The chemical problem at this site on a bacterial plastocyanin-like domain-containing protein is its mixed surface. Hydrophobic side chains lie beside acidic residues, histidines and a loop rich in glycine and methionine, so a binder has to cover greasy patches without stranding polar groups. All structures and binding effects here are computed, not measured.

Target: MFTVSVDREERVKMTLPQRLTTIPRYRETDAVNAPSPRTFTLDMTMRRGWTINGRTFEMTAVADDEKVRLGDLEVWSFINQGGRGGMGMGMGMGGMSQPHPMHVHGLQFQVLRRQVEPAWQSLWDTLGPGFVDEGWHDTVLVMPGERVDILLRFTDFEGWYLYHCHILEHEDMGMMRNYRVVAS

Starting minibinder: HHHRKAFFFFMGEVFKSEEEALNYLKKNGYKPVEEYTFKELNGSWELTVLIVKDKKGRKMPFFVLYLYSN

Computed backbone of the complex, before any changes:
Amino acid sequence: MFTVSVDREERVKMTLPQRLTTIPRYRETDAVNAPSPRTFTLDMTMRRGWTINGRTFEMTAVADDEKVRLGDLEVWSFINQGGRGGMGMGMGMGGMSQPHPMHVHGLQFQVLRRQVEPAWQSLWDTLGPGFVDEGWHDTVLVMPGERVDILLRFTDFEGWYLYHCHILEHEDMGMMRNYRVVAS
Amino acid sequence: HHHRKAFFFFMGEVFKSEEEALNYLKKNGYKPVEEYTFKELNGSWELTVLIVKDKKGRKMPFFVLYLYSN
Repeated sequence: MFTVSVDREERVKMTLPQRLTTIPRYRETDAVNAPSPRTFTLDMTMRRGWTINGRTFEMTAVADDEKVRLGDLEVWSFINQGGRGGMGMGMGMGGMSQPHPMHVHGLQFQVLRRQVEPAWQSLWDTLGPGFVDEGWHDTVLVMPGERVDILLRFTDFEGWYLYHCHILEHEDMGMMRNYRVVAS
Repeated sequence: HHHRKAFFFFMGEVFKSEEEALNYLKKNGYKPVEEYTFKELNGSWELTVLIVKDKKGRKMPFFVLYLYSN
């Protein structure tokens, strides 16, 4: 689509694309819940298997901490605890930590930051330069011992939406929840 | 121009190479039975999940993380 200018002559003006690959970022300071992010702990338990905040999937269940307002910008934190000894030091359940690609339905989000437990820091120092967290995402990989903060806005419609680990086996075990977008 | 690194994870262990990881699976009797790959929207990483069976037939995931850089 080219811009047409004002005068009697119906000239076609050609405008070169300006920023084909530039994606505007949300500002964290505009989030309604900064600096107290909404947190989601990703964990394996003997009783329930793979959980989000100790919960597994129930078809229409939504916890109070899973309700958000249409139009709000929020920070969410996914926390993948690396266990007591970190990798290879697994005393008891500590060696059971696994990667979690966390998928959020209904939107795309921006990755704000990654923070790493001390026991995992040297390994993940080699990973950090490899992640390209710029831009829009619908899934973010949360490695063992990592906390990943994302910035998301609930823009489309009220309703129930899924969020879950995208590993098929974890999803099948119920590592999936609803979040509900309610009227502002 | 894509450059990639691969990281191999199984049961809380991280392996230094594909060869080391595959040798571990073979030595301990794990047999691959299924495989799928999740590709991140922007193509910056891929996670391959290799489902292996142990000697008792229990299925366990083996993970390969590929990171890409330009």

The binder has 70 residues, so any higher number belongs to the target. Each variant is built on the current lead, initially the starting design, and compared with it.

## F7R, V49M, I51M

In this binder, F7R with V49M and I51M leaves predicted binding about the same. On the first strand, R7 keeps the L127 contact and adds a hydrogen bond to T126. On the fourth, M49 settles against I167 and E169 while M51 largely leaves E169. The pose shifts and Y36 loses its hydrogen bonds, so gains may cancel losses.

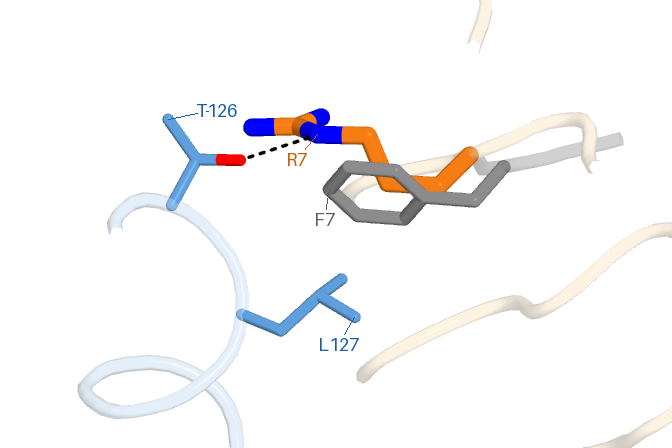
F7R beside target T126 and L127, with the old side chain gray, the new one orange and target residues blue. These views use one predicted model apiece and draw its polar contacts as dashes; the text counts only contacts that most of the models share.

## F7L, E13L

With F7L and E13L in place, predicted binding stays level. L7 reaches L123 as well as L127, suggesting this helical patch needs no aromatic ring. Position 13, on the second strand, makes no lasting contact either way.

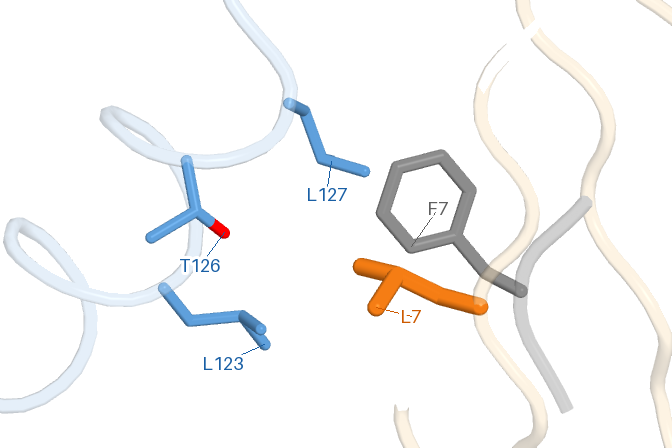
F7L near target L123, T126 and L127.

## Y36W, W45L, F63W

With Y36W, W45L and F63W, modelled binding is far weaker than for the current lead. All three replace interface aromatics on strands: Y36 meets L168 and E169, W45 covers F131 and L141, and F63 rests on Q98, P99 and I167. No reliable complex emerges, so the blame cannot be divided.

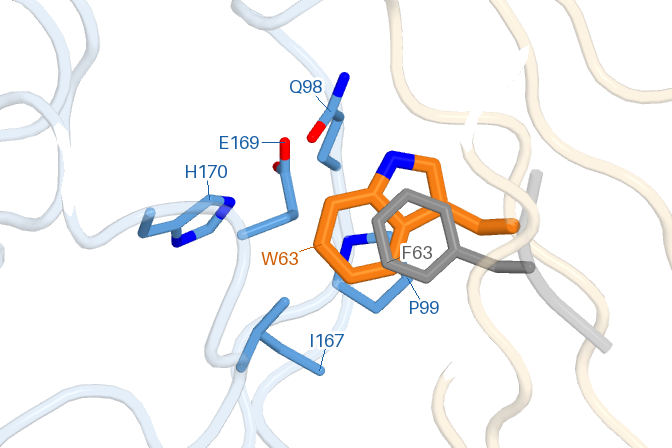
F63W among target Q98, P99, I167, E169 and H170.

## M11R, F38W, F63Y

Next come M11R, F38W and F63Y, and the result is a looser predicted binder. Originally, loop residue M11 only grazes G95, while F38 sits against P101, T139 and H166. Enlarging F38 or making F63 more polar could disturb the fit, but the binder's placement is too uncertain to tell.

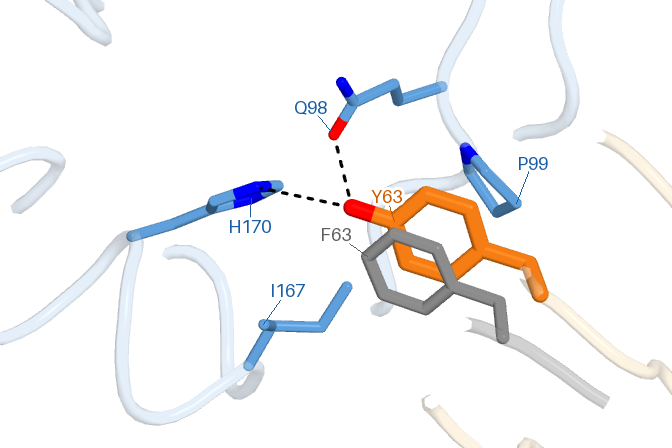
F63Y near target Q98, P99, I167 and H170.

## K5R, F38Y, E40D

Variant K5R/F38Y/E40D is predicted to enhance affinity and becomes the current lead. In a shifted pose, Y38 on the third strand hydrogen-bonds to the backbone of H166 and L168, which a phenylalanine side chain cannot do. R5 bonds to the T126 backbone, where K5 only brushed the target, and the shorter D40 keeps the loop's bond to H137. The new backbone bonds plausibly help, though no mutation is isolated.

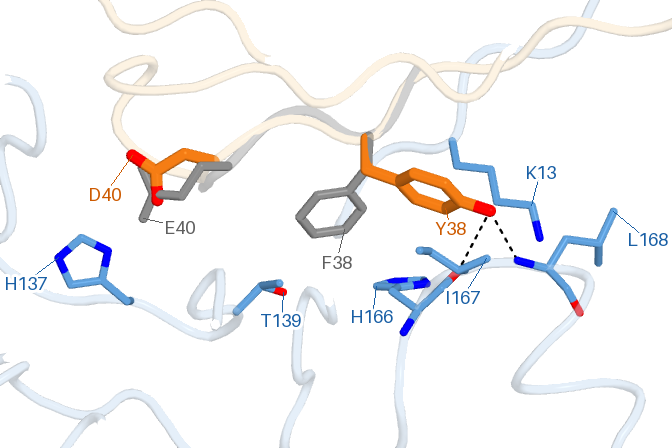
F38Y and E40D near target H137, H166, I167 and L168, with the old binder laid onto the new pose.

## L41K, S44D

In this binder, the loop mutations L41K and S44D reduce predicted binding. K41 trades leucine's H137 contact for a salt bridge to D138, while D44 stays against V132 but loses serine's bond to its backbone. The pose shifts, separating W45 from T139 and breaking the D40–H137 bond. A new salt bridge evidently guarantees nothing.

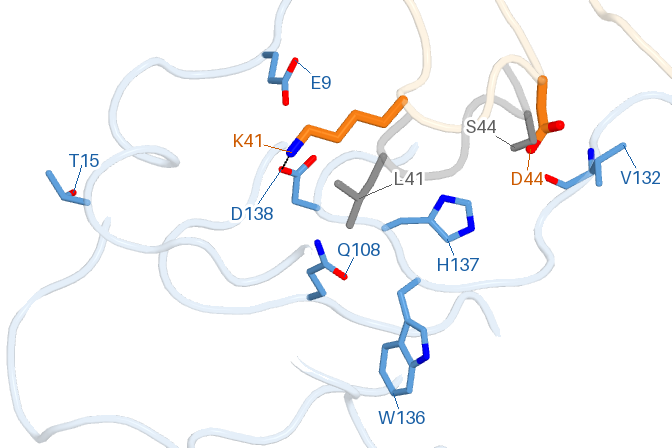
L41K and S44D near target V132, W136, H137 and D138.

## G29K, Y38F, L41K

With G29K, Y38F and L41K in place, computed binding falls. Loop position 29 stays off the target, and K41 hardly reaches D138. F38 still touches H166 and I167 but lacks tyrosine's backbone bonds, a likely cost, although L41K may contribute.

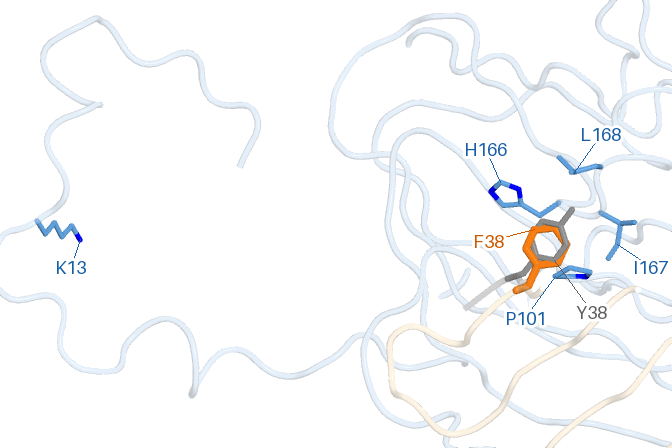
Y38F near target P101, H166, I167 and L168.

## F7L, L41E

With F7L and L41E, predicted binding is stronger than for the current lead, and both are carried forward. L7 spans L123 and L127, and the shifted pose brings R5 against L127 and V14 against W120. Yet E41 sits near the like-charged D138, and the D40–H137 bond disappears again. Since F7L appeared earlier in a neutral variant, the contacts explain this gain poorly.

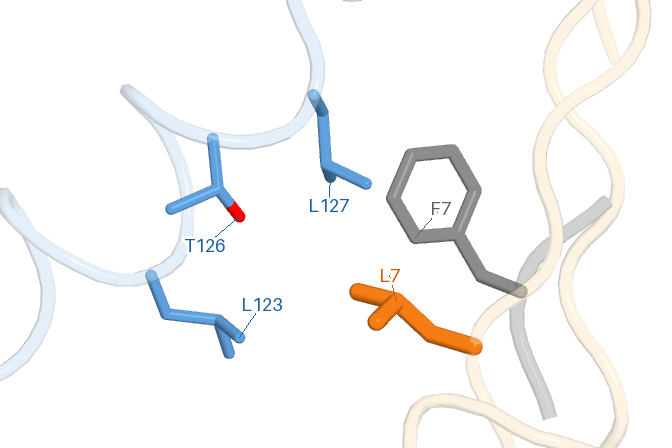
F7L beside target L123, T126 and L127.

## A6S, M11A

Here the mutations are A6S and M11A, and the binder is predicted to be about as tight as the current lead. Strand position 6 has no persistent contact, and M11 only skims G90 and M91, so trimming it probably sacrifices little.

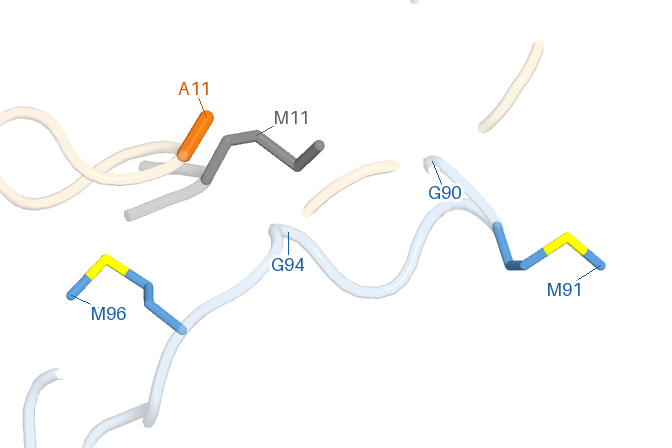
M11A near target G90, M91, G94 and M96.

## M11A, V49D

Variant M11A/V49D is predicted to preserve affinity. A11 again leaves the target, while D49 replaces a marginal I167 contact with an acid near E169. Y36 loses E169 and Y38 its H166 bond, but a new N42–H137 hydrogen bond may compensate.

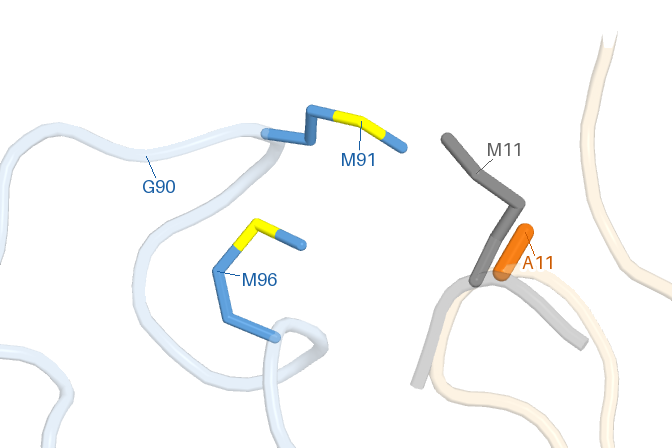
M11A beside target G90, M91 and M96.

## Y38F, T48I

In this binder, Y38F with T48I lowers modelled binding. Strand position 48 stays clear of the target. F38 contacts P101, H166 and I167 but gives up the bonds to the H166 and L168 backbone, making the missing hydroxyl the likeliest cause despite new contacts elsewhere.

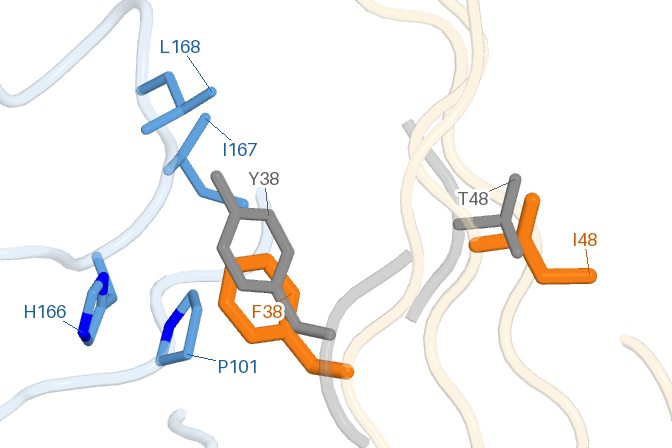
Y38F and T48I with target P101, H166, I167 and L168.

## R5F, L7F, M11G

With R5F, L7F and M11G in place, predicted binding drops. F5 leans on P129 instead of bonding to the L127 backbone, F7 loses L123, and G11 remains peripheral. V14 also leaves W120 and Y36 leaves E169. A poorer fit along the first strand is a reasonable inference.

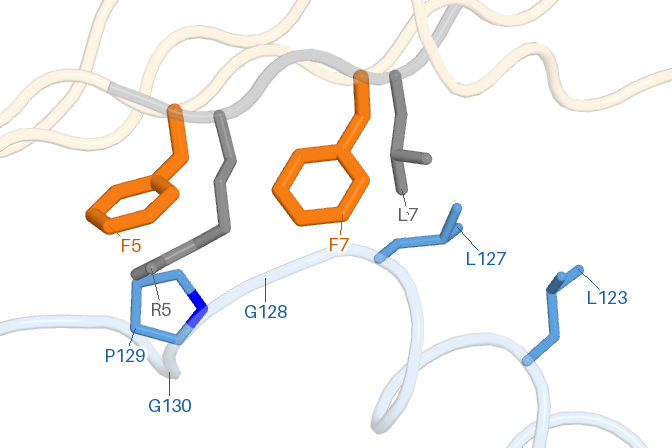
R5F and L7F near target L123, L127 and P129.

## Y36K, F63W

With Y36K and F63W, computed binding is about the same as for the current lead. K36 swaps tyrosine's packing and hydrogen bond for a salt bridge to E169, and W63 covers the same residues as F63. Y38 loses H166, perhaps offset by N42 reaching H137 and W45 reaching P101. Tryptophan at 63 is thus tolerated here.

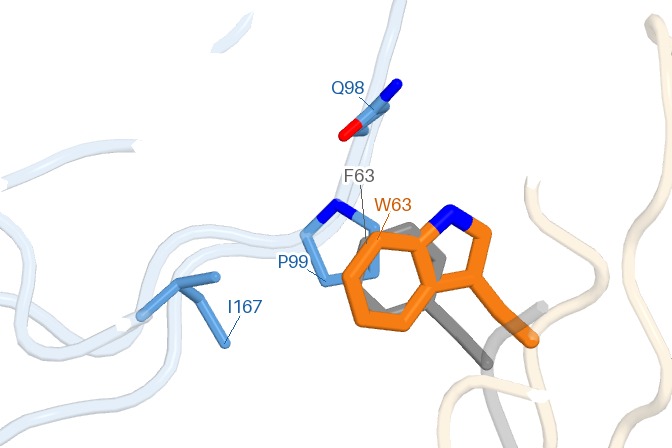
F63W beside target Q98, P99 and I167.

## A6S, E13L

The pair under evaluation is A6S and E13L, giving a tighter predicted binder that becomes the current lead. S6 makes no stable contact, but L13 rests on M91 and G92, where glutamate merely brushed G90. Leucine plausibly suits this methionine-rich loop. It found no partner in the earlier neutral variant, so its value may depend on the pose.

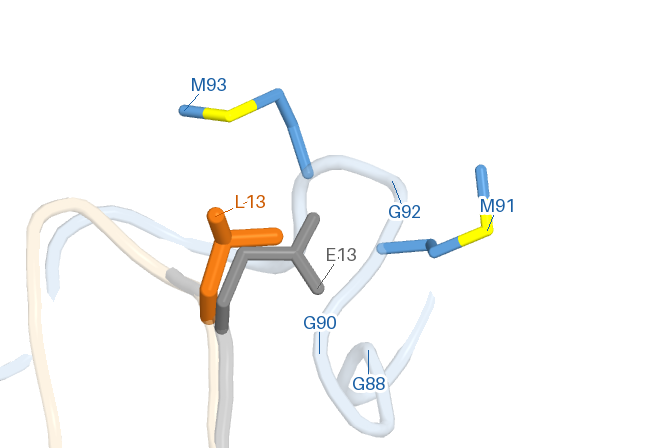
E13L near target G90, M91, G92 and M93.

## W45Y, P61Y, L67S

Variant W45Y/P61Y/L67S is predicted to lower affinity sharply. Y45 retains F131 and L141 with a smaller ring. On the fifth strand, Y61 gains E169, while S67 bonds to the L127 backbone but abandons W124 and F131. The pose shifts and K16 loses L123 and T126. Reduced hydrophobic coverage probably outweighs the additions.

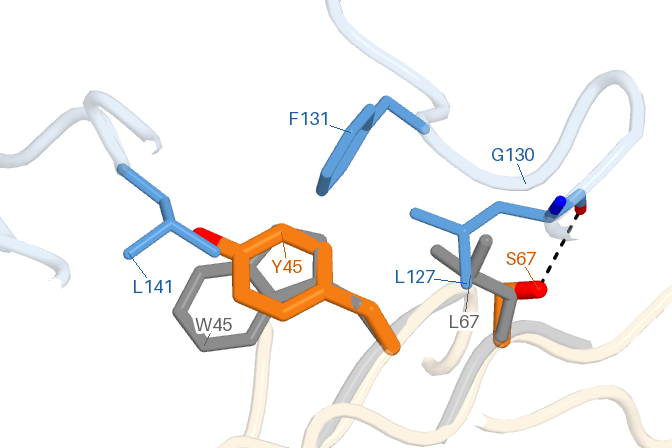
L67S and W45Y near target L127, G130, F131 and L141, with the old binder laid onto the new pose.

## M11S, W45K

In this binder, M11S with W45K greatly reduces predicted binding, and no dependable arrangement is found. M11 has no regular contact in the current lead, so suspicion falls on replacing the ring that covers F131 and L141 with a charged chain.

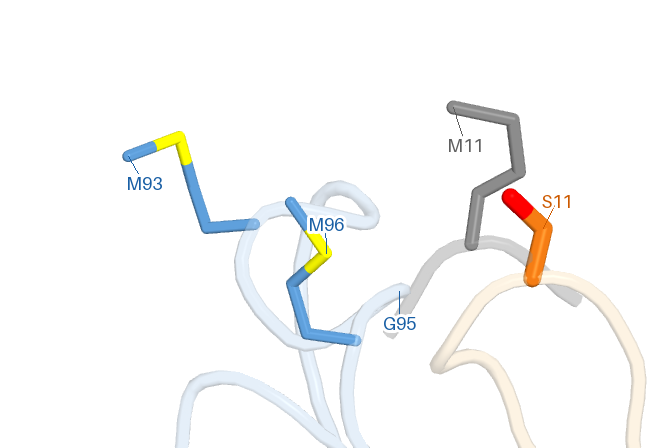
M11S near target M93, G95 and M96.

## M11F, Y38F

With M11F and Y38F in place, modelled binding falls steeply. F11 picks up M96, but F38 again forfeits the backbone bonds, and the shifted pose breaks the F9–W120 and K16–T126 contacts. The drop exceeds those of the other Y38F variants, so M11F may share responsibility.

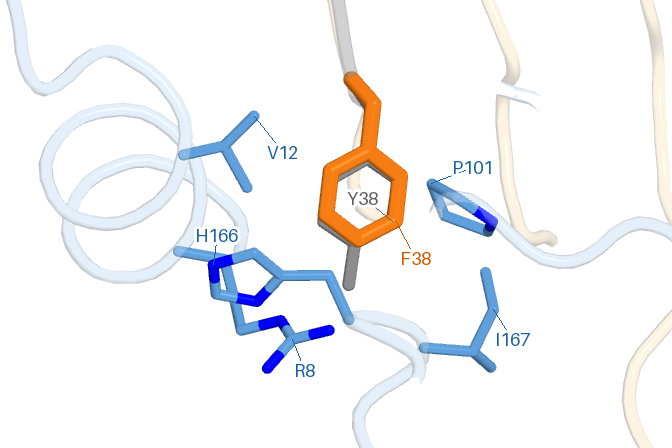
Y38F near target R8, P101, H166 and I167, with the old binder laid onto the new pose.

## What the target wants

The best design carries K5R, A6S, F7L, E13L, F38Y, E40D and L41E. It is predicted to bind far better than the start, with a confidently modelled interface.

Final sequence: HHHRRSLFFFMGLVFKSEEEALNYLKKNGYKPVEEYTYKDENGSWELTVLIVKDKKGRKMPFFVLYLYSN

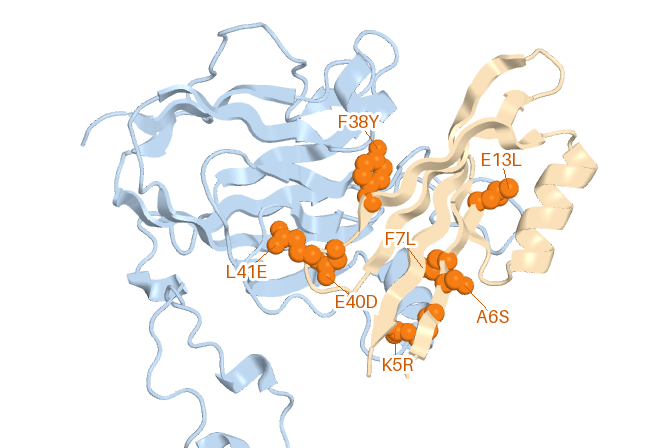
The final complex, with the target pale blue, the binder pale orange and side chains that differ from the start as orange spheres.

The predictions favor a hydrophobic sheet anchored by hydrogen bonds to the target's backbone. Tyrosine at binder position 38 has the best support, since it bonds to H166 and L168 and every variant restoring phenylalanine fares worse. Arginine at 5 and leucine at 7 appear to suit the L123–L127 patch, while L13 and the V14 backbone engage the glycine- and methionine-rich loop.

They also favor keeping W45 and L67 over F131 and its hydrophobic neighbors, with an aromatic at 63 against P99 and I167. Positions 36 and 49 look more forgiving, and 11 accepts alanine. Because mutations come in groups, these preferences are inferences, but the predictions argue against removing the Y38 hydroxyl, making 45 or 67 smaller or more polar, and placing lysine at 41 just because D138 is nearby.